# Fitting a minibinder to a PaaX-like Cas2-like domain

A tryptophan in one of the target's helices marks this site, with oily side chains beside it and charged ones farther out. The target is a Parcubacteria protein containing a transcriptional repressor PaaX-like central Cas2-like domain, and the binder is a helical protein of 90 residues. All structures and binding changes here are computed predictions, not observations.

Target: MNKRSSQPLTKVILALIRDLGESVVDFGKLWSAIASRYGSAYGRGGRGYVAELKKIHNQAELRRKLSELQRRKYIDIHRVGNKFSLELTEKGRSYNQARTWRESLPHRKGWFTVVVFDIPEQMSVERRLWRKMLKVGGFKKLQQSVWVSQLNSYDVVANFIRSAKVGKWVNVYQATDFLISPK

Starting binder: DLEEEFIKKLEELVEKALTELATGGHSEEDQEQAVESAKERLQEIYADFIEKAKENGEDSDIDIDDAKSMFNFLELILEFLLLVLDEDSQ

Predicted complex (target, then binder):
Amino acid sequence: MNKRSSQPLTKVILALIRDLGESVVDFGKLWSAIASRYGSAYGRGGRGYVAELKKIHNQAELRRKLSELQRRKYIDIHRVGNKFSLELTEKGRSYNQARTWRESLPHRKGWFTVVVFDIPEQMSVERRLWRKMLKVGGFKKLQQSVWVSQLNSYDVVANFIRSAKVGKWVNVYQATDFLISPK
Amino acid sequence: DLEEEFIKKLEELVEKALTELATGGHSEEDQEQAVESAKERLQEIYADFIEKAKENGEDSDIDIDDAKSMFNFLELILEFLLLVLDEDSQ
């Protein structure tokens, strides 16, 4: 399925903030970091990333967009002297996680991301919707509670499991050498 | 039973939210509003489910941390599904 590669400006900016980490910056340095990403964005995300980044023409527009994202509770902005620190909120992290599962690059041949879970029976709704999320996120059922993907999504899935604090019920692995090859 | 009713309400919530996204405005703010409305409705459904389960005495010994993890897990799953399925409908 060949969809448009364009992404909402919010998605692109939140991804850049995640990549910058918890940095103490001023707006000039943040603007320079965004501008320096045009080549990388083009190579990785294609024209969609570059088109969205180009909607921000100056530092004033960047300030307005960051204030908007803070108002919408996607980020926290903390003043540190003459600079500021940017953090993603849980809402901002969830936004980026939802979109990065399907954007993961393929694993090398014969390697898979494997999710295994043992969710309690009283969490039947969560288990049902979790299976739906796995399917949408590029996983296929190998067994009822063992799901596999050719996408190299280990890190983004691990981050989701940590954020949801469900590690006692859900785990993720990188695996190869299956006796019965996943289809 | 109570669990089946809860599942039905959640499935209806997801379907309604996706329909509103498909037929409503297409701005980032409209998408965000639809997601936030769905999360608020989820909180109502979950709170009602927990309250009814406590009245039946079936959940009197629920681990509070497990209950928080259940809600958080479901909320994050729902947000993922709404954002990803909306992209596919465009």

Each mutant is compared with the parent, the best design up to that point.

## 1. L83W

Q: Does L83W enhance predicted binding to the target?

A: Yes, greatly, and this mutant becomes the parent. Leu83, in the binder's third helix, lies against the target's Tyr95 and Ala98. Tryptophan rests on Ser94 and Tyr95 instead, and its broad ring probably covers this helical surface more fully.

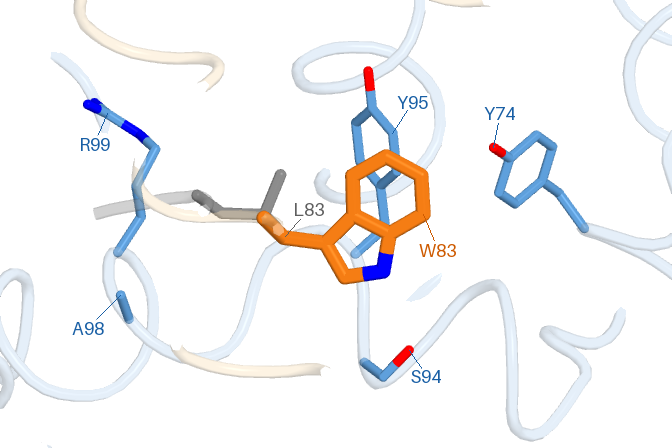
L83W with target Tyr74, Ser94, Tyr95, Ala98 and Arg99, showing the old side chain in gray, the new in orange and target residues in blue. In every panel, a dashed line is a polar contact in that particular model; the text counts only contacts that most of the models share.

## 2. M70G and L76H

Q: Is the M70G, L76H mutant predicted to bind worse?

A: No, better, and both mutations carry forward. In the third helix, Met70 touches the target's Met123 and Glu126, which glycine only grazes. His76 keeps leucine's contacts with target Phe160, Ser163 and Ala164. Binder Ser69 gains a hydrogen bond to target Lys168. Less bulk at 70 may let the helix settle, but neither mutation is tested alone.

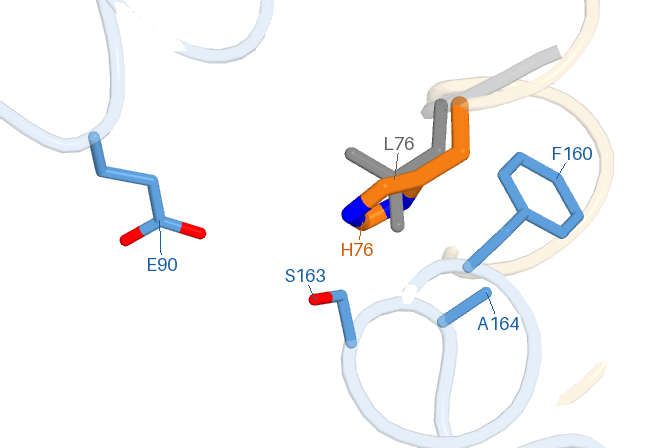
L76H with target Glu90, Phe160, Ser163 and Ala164.

## 3. E32G

Q: Does E32G affect binding in the model?

A: It doesn't appear to, so the parent stays. Glu32, in the second helix, forms salt bridges with the target's Arg72 and Lys91 and a hydrogen bond with its Tyr74. Glycine retains just a faint touch on Tyr74. These polar links may be worth little because water competes for them.

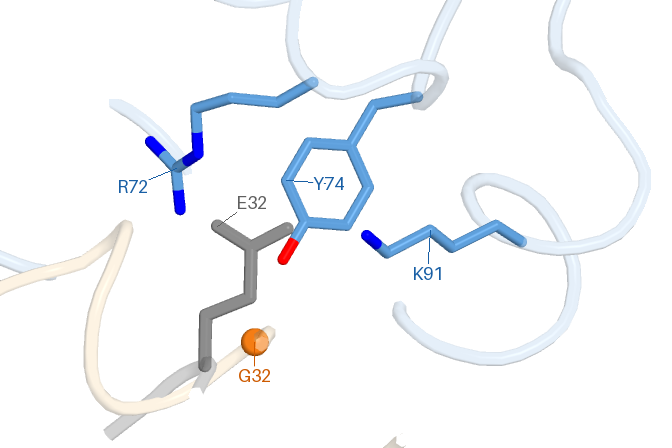
E32G with target Arg72, Tyr74 and Lys91.

## 4. L10M and L74Y

Q: L10M with L74Y: keep or toss?

A: Toss; predicted binding worsens sharply. Leu10, in the first helix, touches the target's Val125, while methionine finds no lasting contact. In the third helix, tyrosine keeps Leu74's contacts with target Glu126 and Leu129 and adds Val125. Binder Tyr46 loses its hydrogen bond to Glu126. Lost packing at 10 or crowding at 74 could be responsible.

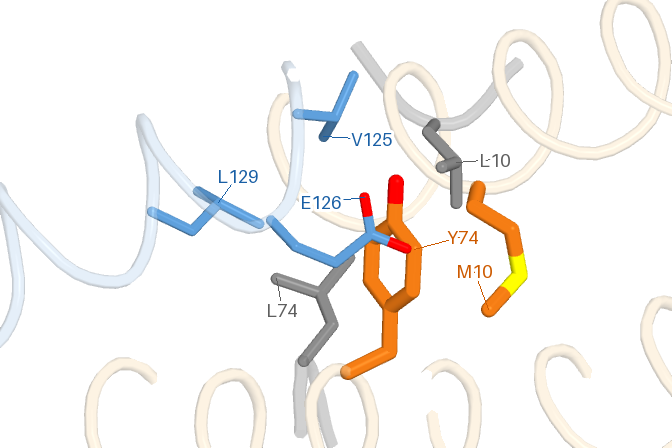
L74Y and L10M with target Val125, Glu126 and Leu129.

## 5. G25S

Q: Might G25S make this a weaker binder?

A: Not weaker, just equivalent in the prediction, and the parent stands. Neither glycine nor serine at this loop position stays in contact with the target, which probably explains the indifference.

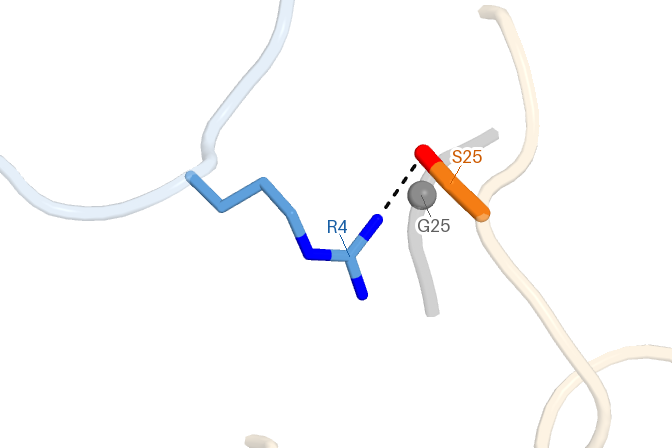
G25S with target Arg4.

## 6. Y46K and I77L

Q: Do Y46K and I77L enhance predicted binding?

A: No, it is essentially unaltered, and neither is kept. Lysine loses the hydrogen bond that Tyr46, in the second helix, makes to the target's Glu126. In the third helix, leucine preserves Ile77's contacts with target Leu129, Trp130 and Met133 and also reaches Glu126 and Phe160. This oily patch seems to accept a similarly sized side chain, though a gain and a loss could be cancelling.

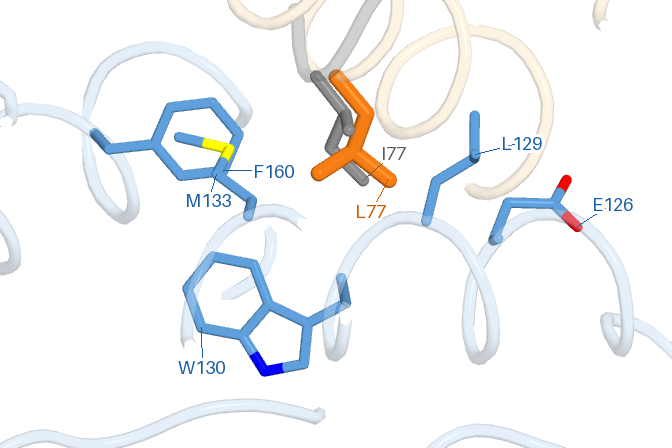
I77L with target Glu126, Leu129, Trp130, Met133 and Phe160.

## 7. L81Q

Q: Is the L81Q mutant expected to bind worse?

A: Yes, worse, so leucine stays. Leu81, in the third helix, nestles against the target's Lys132, Met133 and Val136. Glutamine holds none of these contacts, probably because its polar amide is better served by water than by a largely greasy surface.

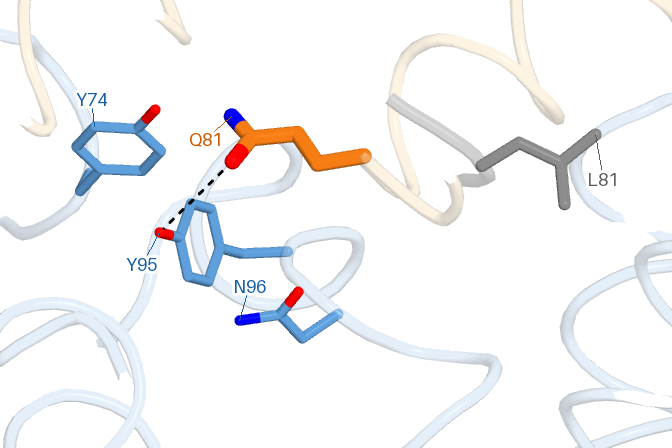
L81Q, with the old binder laid onto the new pose, and target Tyr74, Tyr95 and Asn96.

## 8. E15D and T19D

Q: Do E15D and T19D affect binding in the model?

A: They seem to: it improves, and this mutant becomes the parent. Both sit in the first helix, where Glu15 and Thr19 have no stable target partner. Asp15 forms a salt bridge with the target's Arg128, while Asp19 remains free. Binder Val14 also gains contact with target Val125, and binder Glu29 pairs with target Arg71. The Arg128 bridge is a plausible contributor, but the mutations are not separated.

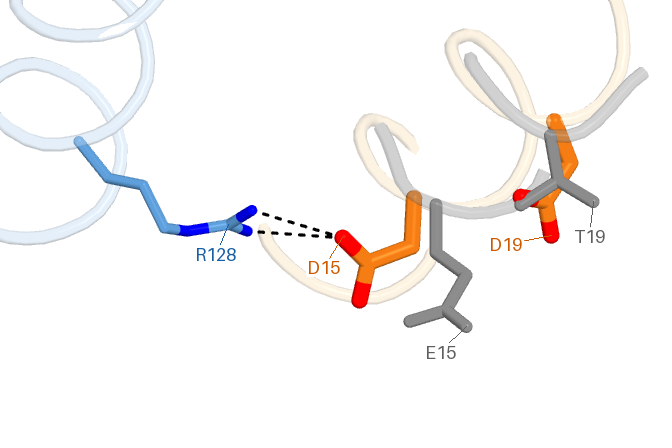
E15D and T19D with target Arg128.

## 9. I77W and D86Y

Q: I77W with D86Y: keep or toss?

A: Toss; modelled binding falls steeply. Unlike Ile77, tryptophan misses the target's Trp130, though it still touches Leu129 and Met133 and hydrogen bonds to Leu129's backbone. Loop position 86 has no lasting contact either way. The binder shifts, and its Leu10, Glu11 and Val14 leave target Val125, suggesting that the ring is too large for position 77.

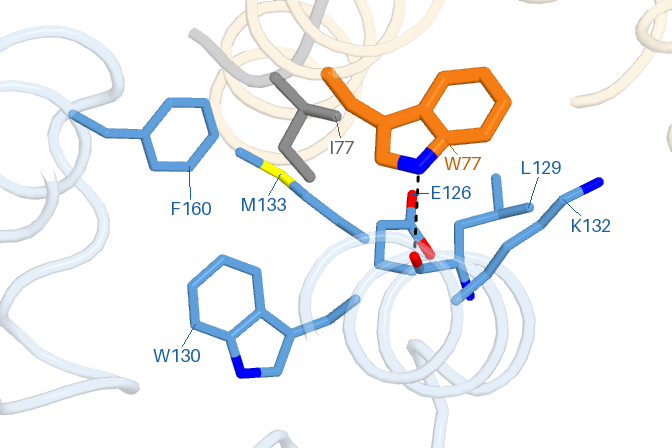
I77W with target Glu126, Leu129, Trp130, Lys132, Met133 and Phe160.

## 10. L18H and D88Y

Q: Might L18H and D88Y make this a weaker binder?

A: Yes, far weaker by prediction, and both are dropped. Leu18, in the first helix, leans on the target's Lys132, a contact histidine loses. In the tail, Asp88 has no steady partner, and tyrosine merely brushes target Arg102. Binder Leu10, Glu11 and Val14 again leave target Val125, so Leu18 may help seat the first helix.

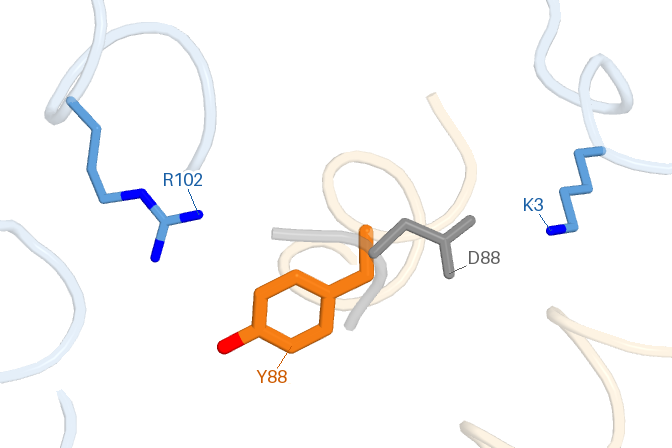
D88Y with target Lys3 and Arg102.

## 11. F73M and L74F

Q: Do F73M and L74F enhance predicted binding?

A: No, they reduce it, and the parent stays. Phe73, in the third helix, sits among the target's Ile119, Trp130, Phe160, Val166 and Trp169. Methionine loses Phe160 and may fill this aromatic pocket less well. Phenylalanine at 74 keeps target Leu129 but trades Glu126 for Val125. Both rings tried at 74 appear in poorer mutants, though always with another mutation.

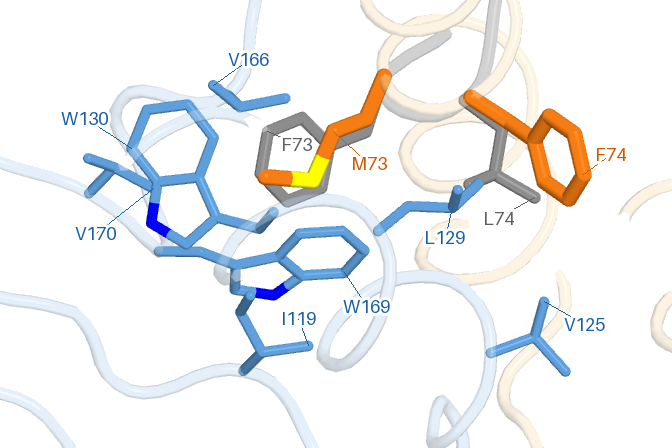
F73M and L74F with target Ile119, Val125, Leu129, Trp130, Val166, Trp169 and Val170.

## 12. E29L and L81Y

Q: Is the E29L, L81Y mutant predicted to bind worse?

A: Yes, worse, and it is set aside. Leucine removes the salt bridge from Glu29, in the second helix, to the target's Arg71, along with an unfavorable approach to its Glu68. Tyrosine gives up Leu81's contact with target Val136 to lie against Leu129, Lys132 and Met133, hydrogen bonding to the backbone there. Binder Leu18 loses Lys132, so the ring may be displacing useful packing.

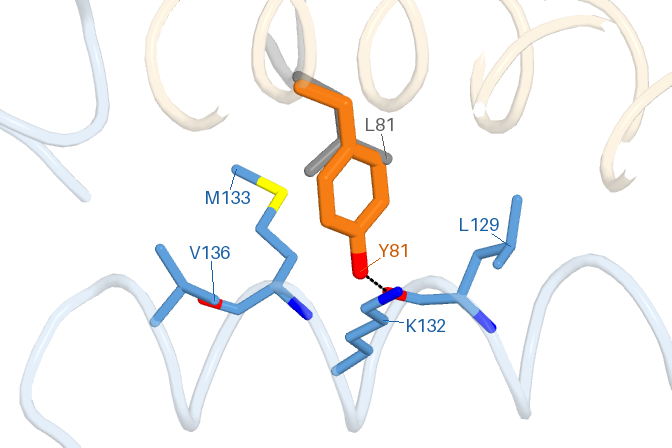
L81Y with target Leu129, Lys132, Met133 and Val136.

## 13. E11D and I77V

Q: Do E11D and I77V affect binding in the model?

A: They seem to: it weakens, so neither is kept. In the first helix, Glu11 touches the target's Val125, whereas aspartate pairs with Arg128. Valine keeps Ile77's partners and adds target Phe160. These contacts do not readily explain the decline, though the smaller valine may fit loosely, and binder Glu29 loses its bridge to target Arg71.

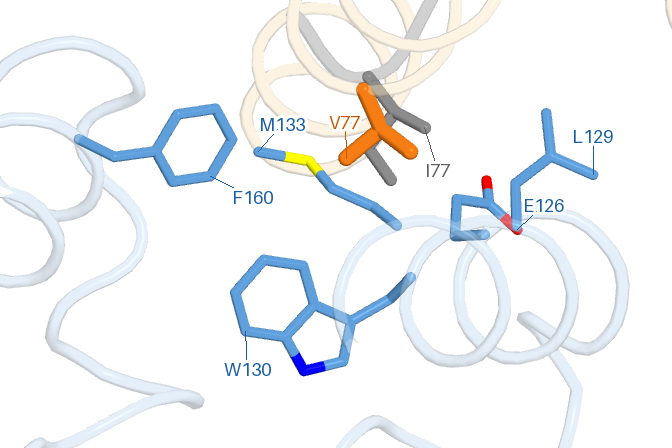
I77V with target Glu126, Leu129, Trp130, Met133 and Phe160.

## 14. E28K and G70H

Q: E28K with G70H: keep or toss?

A: Toss; predicted binding is much worse. Glu28, in the second helix, hydrogen bonds to the target's Thr10 and forms a salt bridge with Arg72. Lysine loses both bonds and, while escaping target Glu68, approaches the like charge of Arg99. Histidine fills the space beside Gly70, touching target Pro120, Met123, Glu126 and Trp169 and hydrogen bonding to Glu126. Charge reversal, crowding or both may outweigh these additions.

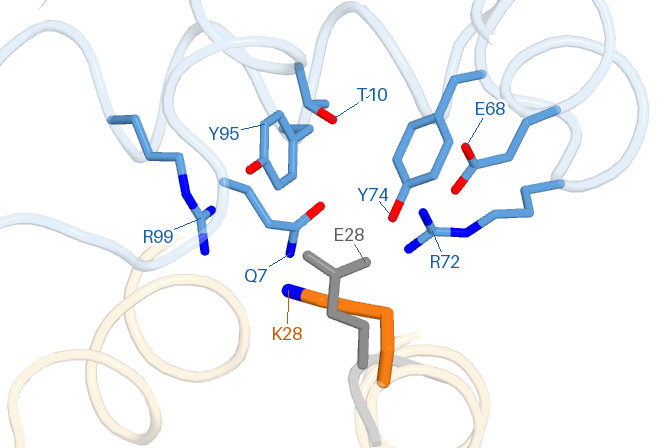
E28K with target Gln7, Thr10, Glu68, Arg72, Tyr74, Tyr95 and Arg99.

## 15. L82D and D86E

Q: Might L82D and D86E make this a weaker binder?

A: Yes, the model makes it weaker, and the parent stands. Leu82, in the third helix, has a backbone hydrogen bond to the target's Arg4 that disappears with aspartate. Position 86 stays out of contact. Binder Phe80 and Leu81 both lose target Val136, perhaps because aspartate, a poor helix former, unsettles this stretch.

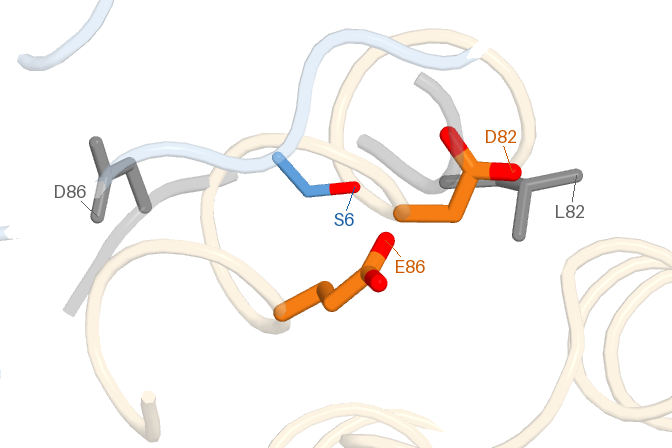
D86E and L82D, with the old binder laid onto the new pose, and target Ser6.

## What the target wants

The best design is mutant 8, carrying L83W, M70G, L76H, E15D and T19D. It is predicted to bind far better than the start, with a confidently modelled interface.

Final binder: DLEEEFIKKLEELVDKALDELATGGHSEEDQEQAVESAKERLQEIYADFIEKAKENGEDSDIDIDDAKSGFNFLEHILEFLLWVLDEDSQ

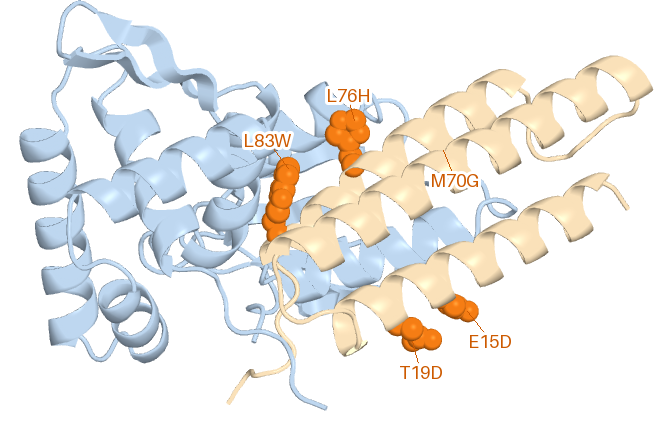
The final complex, with the target pale blue, the binder pale orange and side chains that differ from the start as orange spheres.

The predictions favor a largely hydrophobic third helix on the binder. It carries Phe73 by the target's Trp130 and Phe160, isoleucine or leucine at 77 by Leu129 and Met133, and Phe80 and Leu81 by Val136. Tryptophan at 83, against target Tyr95, is the clearest single gain. Glycine at 70 and histidine at 76 are favored as a pair.

On the first helix, the predictions favor Leu10 and Val14 against target Val125, Leu18 against Lys132, and Asp15 facing Arg128. Acids at binder positions 28 and 29 appear to suit target Arg72 and Arg71, while Glu32 seems dispensable.

They argue against glutamine at binder position 81 and, less certainly because the mutations come paired, against rings at 18, 70, 74, 77 and 81, valine at 77, lysine at 28 and aspartate at 82. Added contacts alone do not ensure better predicted binding.